A binder for this site on a BadM/Rrf2 family transcriptional regulator from Cupriavidus must cover chemically mixed ground. Helices and short strands interleave basic and aliphatic side chains, beside a loop rich in glycine and arginine. The problem is to place charged, neutral polar and nonpolar groups on one rigid helical scaffold. All structures and binding outcomes here are predictions, with no affinity measurements behind them.

Target sequence: MQLTAYTEYGLHALVYLARRQGEAPTARQIAEAIGLPLNHLVKILHRLRQAGFLDTTRGRNGGTRLARPADSIRVGEVVRTLEHPHVLADCLHGDGRCAMEASTQCGEALKSALGAYRAVLDGYSIADLAR

Starting binder sequence: GDEAIEEAESLKEIYQQAAYNIYDEYPESEKGKKIMKELMKEFVKEFKKYKKKLEKVLKDSDDPEEVEEVLDEIESFMEDFLEELLDELEEVAQ

Predicted starting complex, target first:
Amino acid sequence: MQLTAYTEYGLHALVYLARRQGEAPTARQIAEAIGLPLNHLVKILHRLRQAGFLDTTRGRNGGTRLARPADSIRVGEVVRTLEHPHVLADCLHGDGRCAMEASTQCGEALKSALGAYRAVLDGYSIADLAR
Amino acid sequence: GDEAIEEAESLKEIYQQAAYNIYDEYPESEKGKKIMKELMKEFVKEFKKYKKKLEKVLKDSDDPEEVEEVLDEIESFMEDFLEELLDELEEVAQ
């Protein structure tokens, strides 16, 4: 399985913020630090804020910070939030849009692999990645 | 003095370009065009207000701490502008 660059940058932004708790960097400062154009970063931060991972504050000392403790944010939560649904993943939920039925040997193998993938990611927090 | 004004103008250009890049990623629509036009008009209007505030601080005190405070406020409103643009364009795209 391959993460999109979008998701990788989203994880990077959260790790950056976890390392700088007590500060509230601007979106531009985060974008410069992780090497991403501002418009791409703003879209990532927007989605993370909608999902409850980030807060923004205005004015003096305003900026972006984690909305929850870094050790309460599962890597798997972030990946599920930022990744577009994969056709295969939708198929494994049995919603009828897949050519491959979940009850086949192939479907069961792929379901098991997806489960292992999710379990590994859910075993890590953003705090773990910021160490 | 004039360096703070140049920084504010540079921020304006950076955020305007980011806004156009965001807008270009959404399907073209009449509602989207109207949203972009209205929000950009508000952006320019708010920038002019902040630029005047910055000019007043430079004229009255030229206190480096007060100047930085206004520049922080400028960038904060520009971040809010991009956030609002995203909210509006996502709603139209649904």
């Amino acid at each position: 399985m391959q993460l999109t660059a979008y998701t990788e940058y989203g994880l990077h932004a959260l790790v950056y913020l976890a390392r700088r708790q007590g500060e509230a960097p601007t979106a531009r400062q985060i974008a410069e630090a992780i090497g991403l154009p501002l418009n791409h970063l703003v879209k990532i931060l927007h989605r993370l804020r909608q999902a409850g991972f980030l807060d923004t504050t205005r004015g003096r000392n305003g900026g972006t910070r984690l909305a929850r403790p870094a050790d309460s944010i599962r890597v798997g939560e972030v990946v599920r939030t930022l990744e577009h649904p994969h056709v295969l993943a939708d198929c494994l939920h049995g919603d009828g849009r897949c050519a491959m039925e979940a009850s086949t040997q192939c479907g069961e193998a792929l379901k098991s692999a997806l489960g292992a993938y999710r379990a590994v990611l859910d075993g890590y927090s953003i705090a773990d990645l910021a160490r | 003095g004039d360096e703070a004004i140049e920084e504010a103008e540079s921020l304006k250009e950076i955020y305007q370009q980011a806004a156009y890049n965001i807008y270009d990623e959404y399907p073209e629509s009449e509602k989207g065009k109207k949203i972009m036009k209205e929000l950009m008009k508000e952006f320019v209007k708010e920038f002019k207000k902040y630029k005047k505030k910055l000019e007043k601080v430079l004229k009255d005190s030229d206190d480096p701490e007060e100047v930085e405070e206004v520049l922080d406020e400028i960038e904060s409103f520009m971040e809010d502008f991009l956030e609002e643009l995203l909210d509006e364009l996502e709603e139209v795209a649904q």

The starting binder meets the target through helices 1 and 3. Edits always refer to the binder, and each design is compared with the parent, the best design up to that point.

## Design 1

E69D+D72N has a positive predicted effect. On helix 3, D69 keeps the salt bridge to target R60 and also lies against it. D72 had no stable contact, whereas N72 touches R60 and hydrogen-bonds to its backbone. An amide can donate hydrogen bonds as well as accept them, which may suit an exposed loop. Both edits are carried forward.

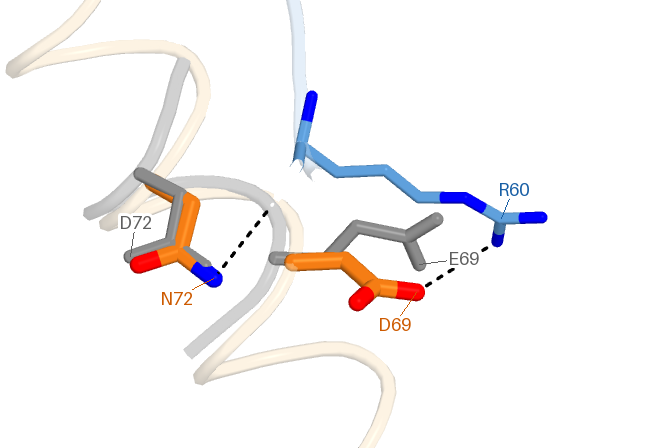
E69D and D72N near target R60, with old side chains gray, new ones orange and target residues blue. Dashes in these pictures mark polar contacts in a single prediction; only those that persist from model to model count as bonds in the text.

## Design 2

For L11F+F77M+E83F, the predicted effect is strongly positive. On helix 3, F83 gives up glutamate's hydrogen bond to target H46 and salt bridge to R49, but nestles among target V42, L45, H46, R49 and T56. This patch appears to suit a broad nonpolar side chain. M77 newly reaches target R58, F11 on helix 1 keeps the contact with target R28, and binder N72 adds backbone hydrogen bonds to target G59 and G62. All three edits enter the parent, their separate shares unresolved.

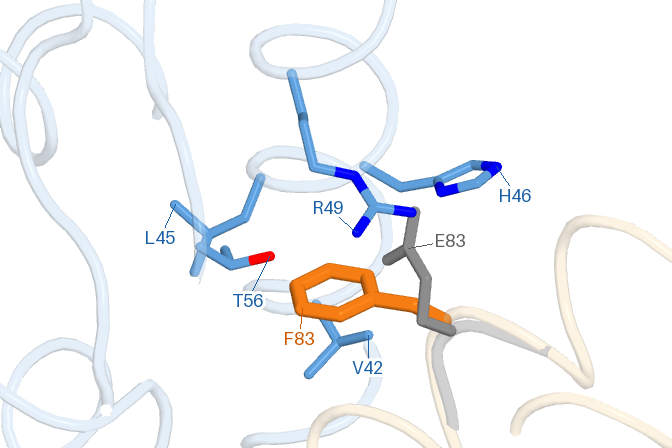
E83F with target V42, L45, H46, R49 and T56.

## Design 3

The predicted effect of E75N+E90A is negative. Shorter and neutral, N75 loses the salt bridge to target R28 and only grazes it and T26. Farther along helix 3, A90 cannot replace glutamate's hydrogen bonds to target H46 and Q50. Either loss could matter.

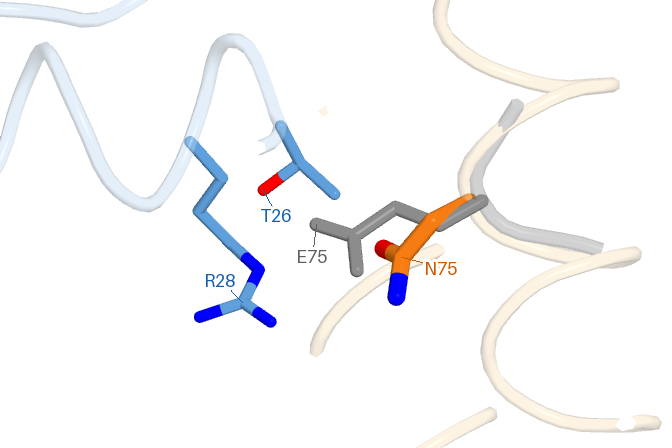
E75N with target T26 and R28.

## Design 4

I14L+E75A+E79Y gives a strongly negative predicted effect. L14 meets target L38, and Y79 spreads across target A27, L38, L41 and V42. However, the hydrogen bond from position 79 to the A27 backbone disappears, as does the salt bridge from position 75 to target R28. Binder Y15, N21 and I22 also lose contacts, suggesting that the bulky tyrosine displaces helix 1.

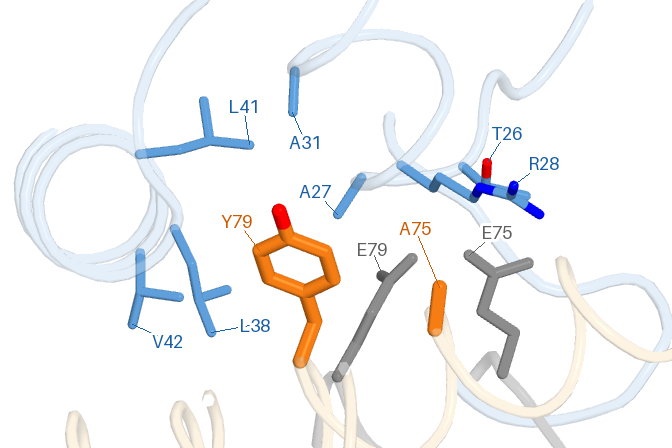
E79Y and E75A with target T26, A27, R28, L38, L41 and V42.

## Design 5

With I14M+Y50F, the predicted effect is negligible. M14 lies more fully against target R28 and L38 than isoleucine did, while position 50 on helix 2 remains at the fringe of target R58. The added contact brings no evident benefit, and the parent stays.

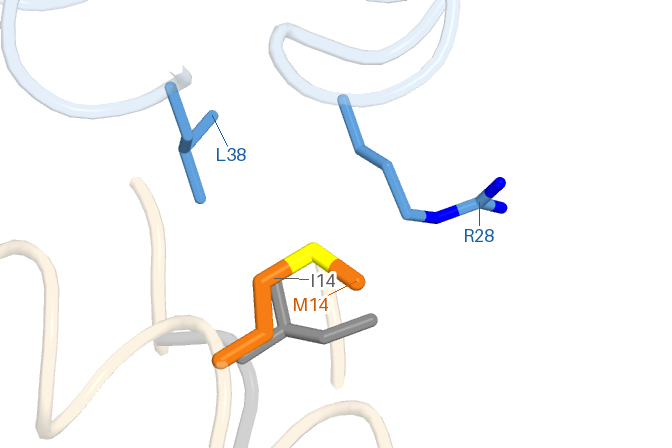
I14M with target R28 and L38.

## Design 6

I22K+E90N is strongly negative in predicted effect. Previously, I22 rested against target N39 and E90 hydrogen-bonded to target H46 and Q50. The new complex cannot be modelled reliably, so contacts offer no explanation. Repulsion between the new lysine and nearby target K43 is one possibility.

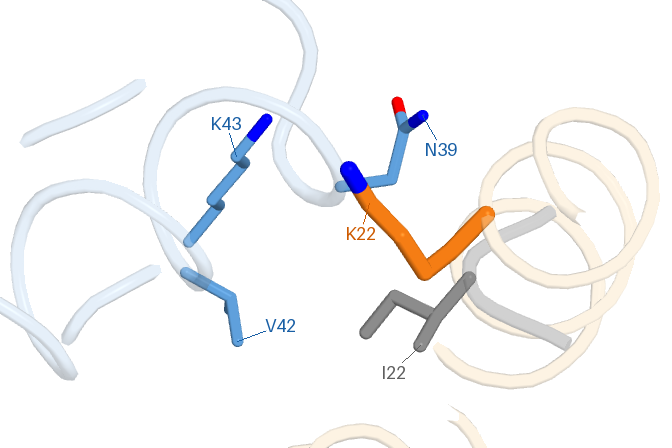
I22K with target N39, V42 and K43.

## Design 7

A large negative effect is predicted for S76Q+F83Q+D87Q. Again, the binder's placement is uncertain. These helix 3 edits replace the serine bonded to the target G59 backbone, the aromatic ring beside target V42 and L45, and the aspartate bonded to target H46. Making position 83 polar is a plausible cause, though it is not isolated.

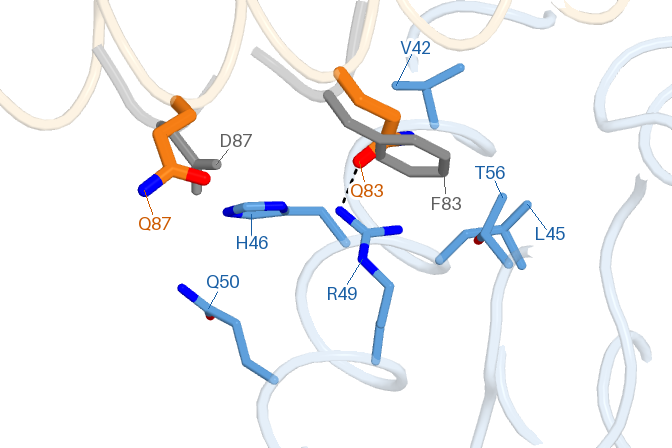
F83Q and D87Q with target V42, L45, H46, R49, Q50 and T56.

## Design 8

Y15F+I22M+S76A has a negative predicted effect. On helix 1, F15 extends its contacts to target R28 and M22 to target V42. A76, lacking a hydroxyl, loses the hydrogen bond to the target G59 backbone, and binder N72 releases target G59 and G62. A looser hold on the loop may outweigh the added packing.

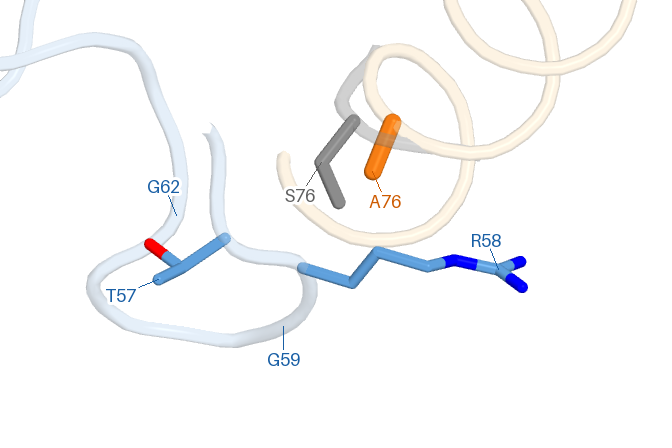
S76A with target T57, R58, G59 and G62.

## Design 9

For E46T+N72P+F83L, the prediction is negative. T46 on helix 2 loses the salt bridge to target R58. P72 still touches target R60 but cannot make asparagine's hydrogen bonds to the loop backbone, and may distort helix 3. L83 contacts only target H46. Several regions lose contacts together, so the cause is ambiguous.

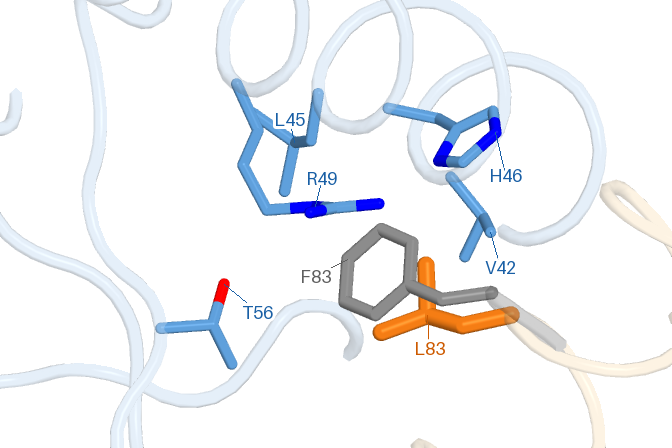
F83L with target V42, L45, H46, R49 and T56.

## Design 10

The predicted effect of N21Y+E75L is strongly negative. Y21 preserves the contact with target N39, but L75 loses the salt bridge to target R28, and binder N72 loses its hydrogen bonds to the loop. Asparagine, alanine and leucine at position 75 all appear in poorer designs, implicating the lost charge, although each has companion edits.

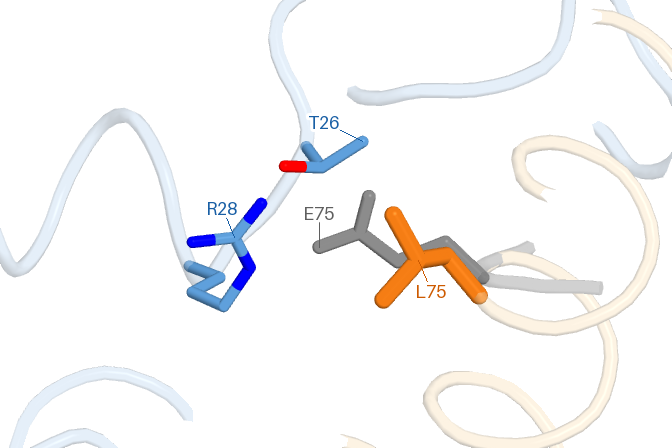
E75L with target T26 and R28.

## Design 11

Y15M+E79I+L86T also carries a large negative predicted effect. M15 still meets target L38. I79 touches target A27 but cannot hydrogen-bond to its backbone, and the smaller T86 keeps target H46 while losing V42 and K43. Both helix 3 replacements are beta-branched, which may also strain the helix.

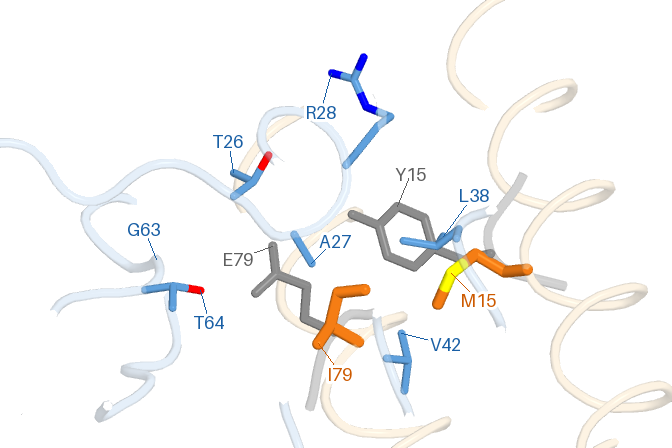
E79I and Y15M with target T26, A27, R28, L38 and V42.

## Design 12

E46A+D69F+E73D is about neutral in predicted effect. The salt bridge to target R58 passes from binder position 46 to D73, while F69 covers target G59 and R60, which E73 formerly touched. Binder N72 and S76 lose some hydrogen bonding to the loop. Gains and losses seem to balance, and the parent is retained.

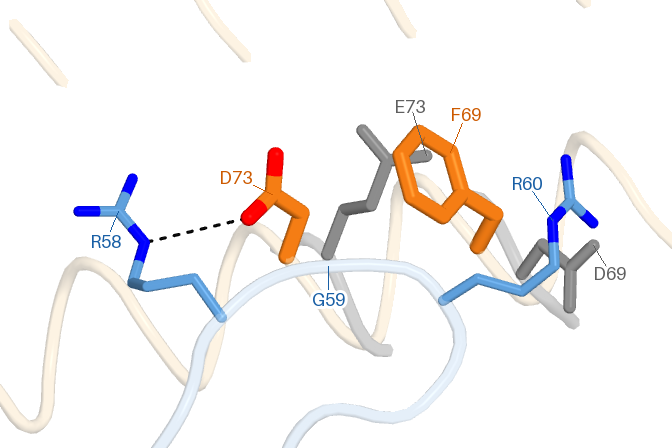
E73D and D69F with target R58, G59 and R60.

## Design 13

Essentially no effect is predicted for E73M+D80E+F83L. M73 keeps the contacts with target G59 and R60. The longer E80 switches its salt bridge from target R58 to R49 and hydrogen-bonds to target T56. L83 now reaches target V42, H46, R49 and T56, missing only L45. Leucine can therefore serve here in some contexts, perhaps helped by E80. The parent is unchanged.

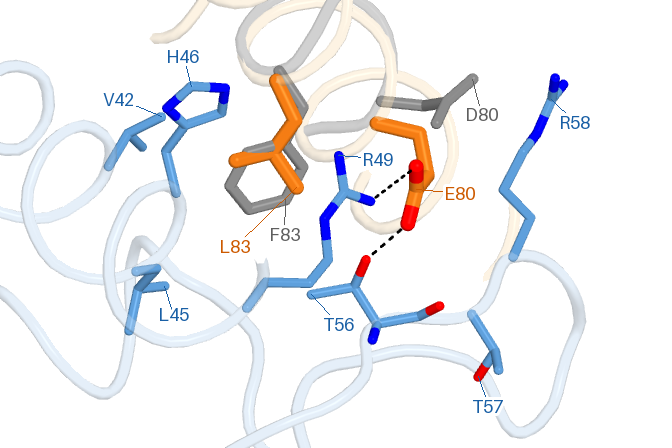
F83L and D80E with target V42, L45, H46, R49, T56 and R58.

## Design 14

With I14F+E25M+E90D, the predicted effect is negative. F14 lies more fully against target R28 and L38. M25, on helix 1, trades the salt bridge to target K43 for packing against H40 and K43. D90 keeps the hydrogen bond to target H46 but loses Q50, and binder N72 loses part of its hold on the loop. The added nonpolar contact apparently fails to compensate.

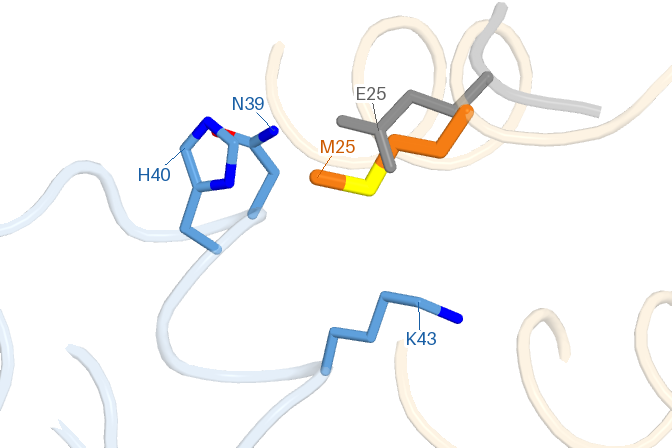
E25M with target N39, H40 and K43.

## Design 15

S76E+F83W+E90G yields a negative predicted effect. E76 preserves serine's contacts with target R58 and G59, and W83 occupies much of the phenylalanine site but misses target V42. G90 abandons target H46 and Q50 and may weaken the end of helix 3. Tryptophan's own contribution cannot be separated.

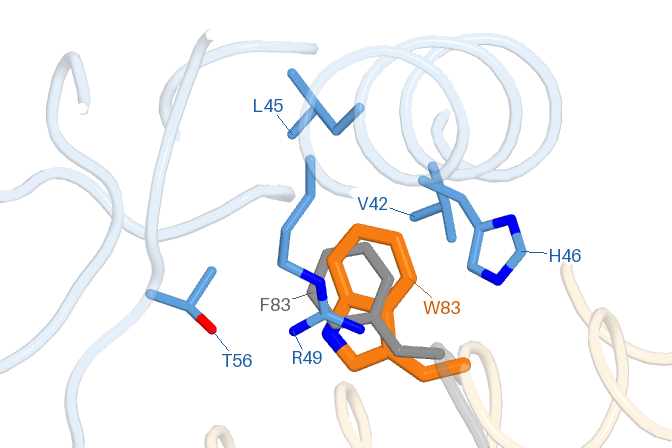
F83W with target V42, L45, H46, R49 and T56.

## Design 16

For I14L+E79D+D80Q, the predicted effect is positive. L14 settles against target R28 and L38, which isoleucine only brushed. D79 retains the hydrogen bond to the target A27 backbone, unlike tyrosine or isoleucine. Q80 trades a salt bridge for packing against target R58. Binder Y15 gains a hydrogen bond to the target R28 backbone, and binder Y50 one to R58. Similar added contacts appear in neutral designs, so they explain the gain only partly. All three edits are carried forward.

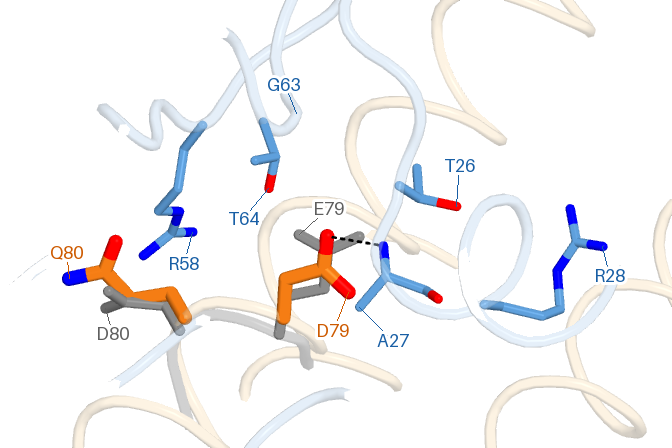
E79D and D80Q with target T26, A27, R28 and R58.

## Design 17

D62A+L71I+E90D leaves predicted binding about unchanged. Binder positions 62, in a loop, and 71, on helix 3, make no lasting target contact before or after. D90 keeps target H46 but loses Q50, and binder D87 loses its hydrogen bond to H46. Shortening position 90 thus seems tolerable, and is unlikely to explain design 14 alone. The parent stays.

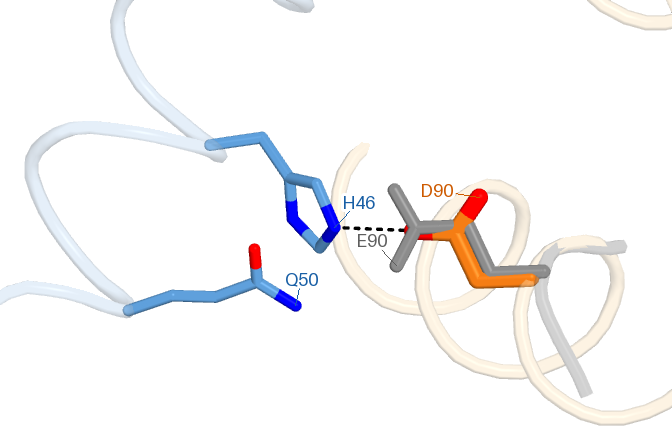
E90D with target H46 and Q50.

## Overall design and site preferences

Design 16 is the best overall, with a confidently modelled interface and predicted binding far better than the start. It carries L11F+I14L+E69D+D72N+F77M+E79D+D80Q+E83F.

Final binder sequence: GDEAIEEAESFKELYQQAAYNIYDEYPESEKGKKIMKELMKEFVKEFKKYKKKLEKVLKDSDDPEEVEDVLNEIESMMDQFLFELLDELEEVAQ

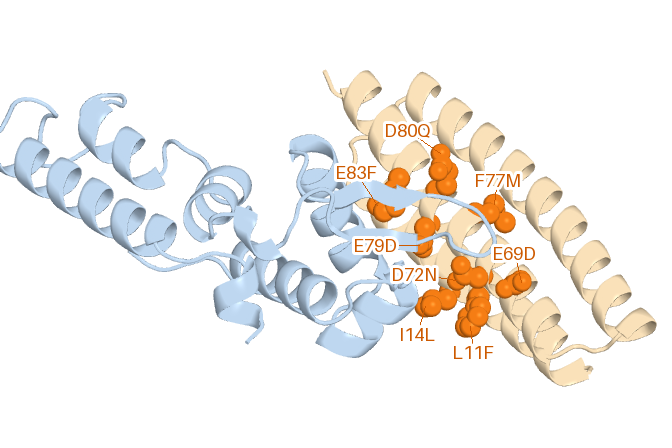
The final complex, with the target pale blue, the binder pale orange and side chains that differ from the start as orange spheres.

Because edits come in groups, preferences at single positions are inferences. The predictions favor a nonpolar center on helix 3: phenylalanine at binder position 83 against target V42, L45, H46, R49 and T56, supported by L82 and L86. On helix 1, they favor hydrophobic or aromatic residues at 11, 14, 15 and 22, along target R28, L38 and N39.

Around this center, they favor specific polar partners. Binder E75 pairs with target R28 and binder E25 with target K43, while an acid at 79 bonds to the target A27 backbone. Binder N72 and S76 hold the backbone of the target's glycine-rich loop, and acids at 87 and 90 engage target H46. Binder positions 46, 69, 73 and 80 appear more adaptable, and 80 need not be charged.

The predictions disfavor removing the charge at 75, placing bulky nonpolar groups at 79, making 83 polar, and losing hydrogen bonds to the loop backbone. Lysine at 22 and threonine at 86 are also suspect. Extra nonpolar contact is best sought where it leaves the polar anchors intact.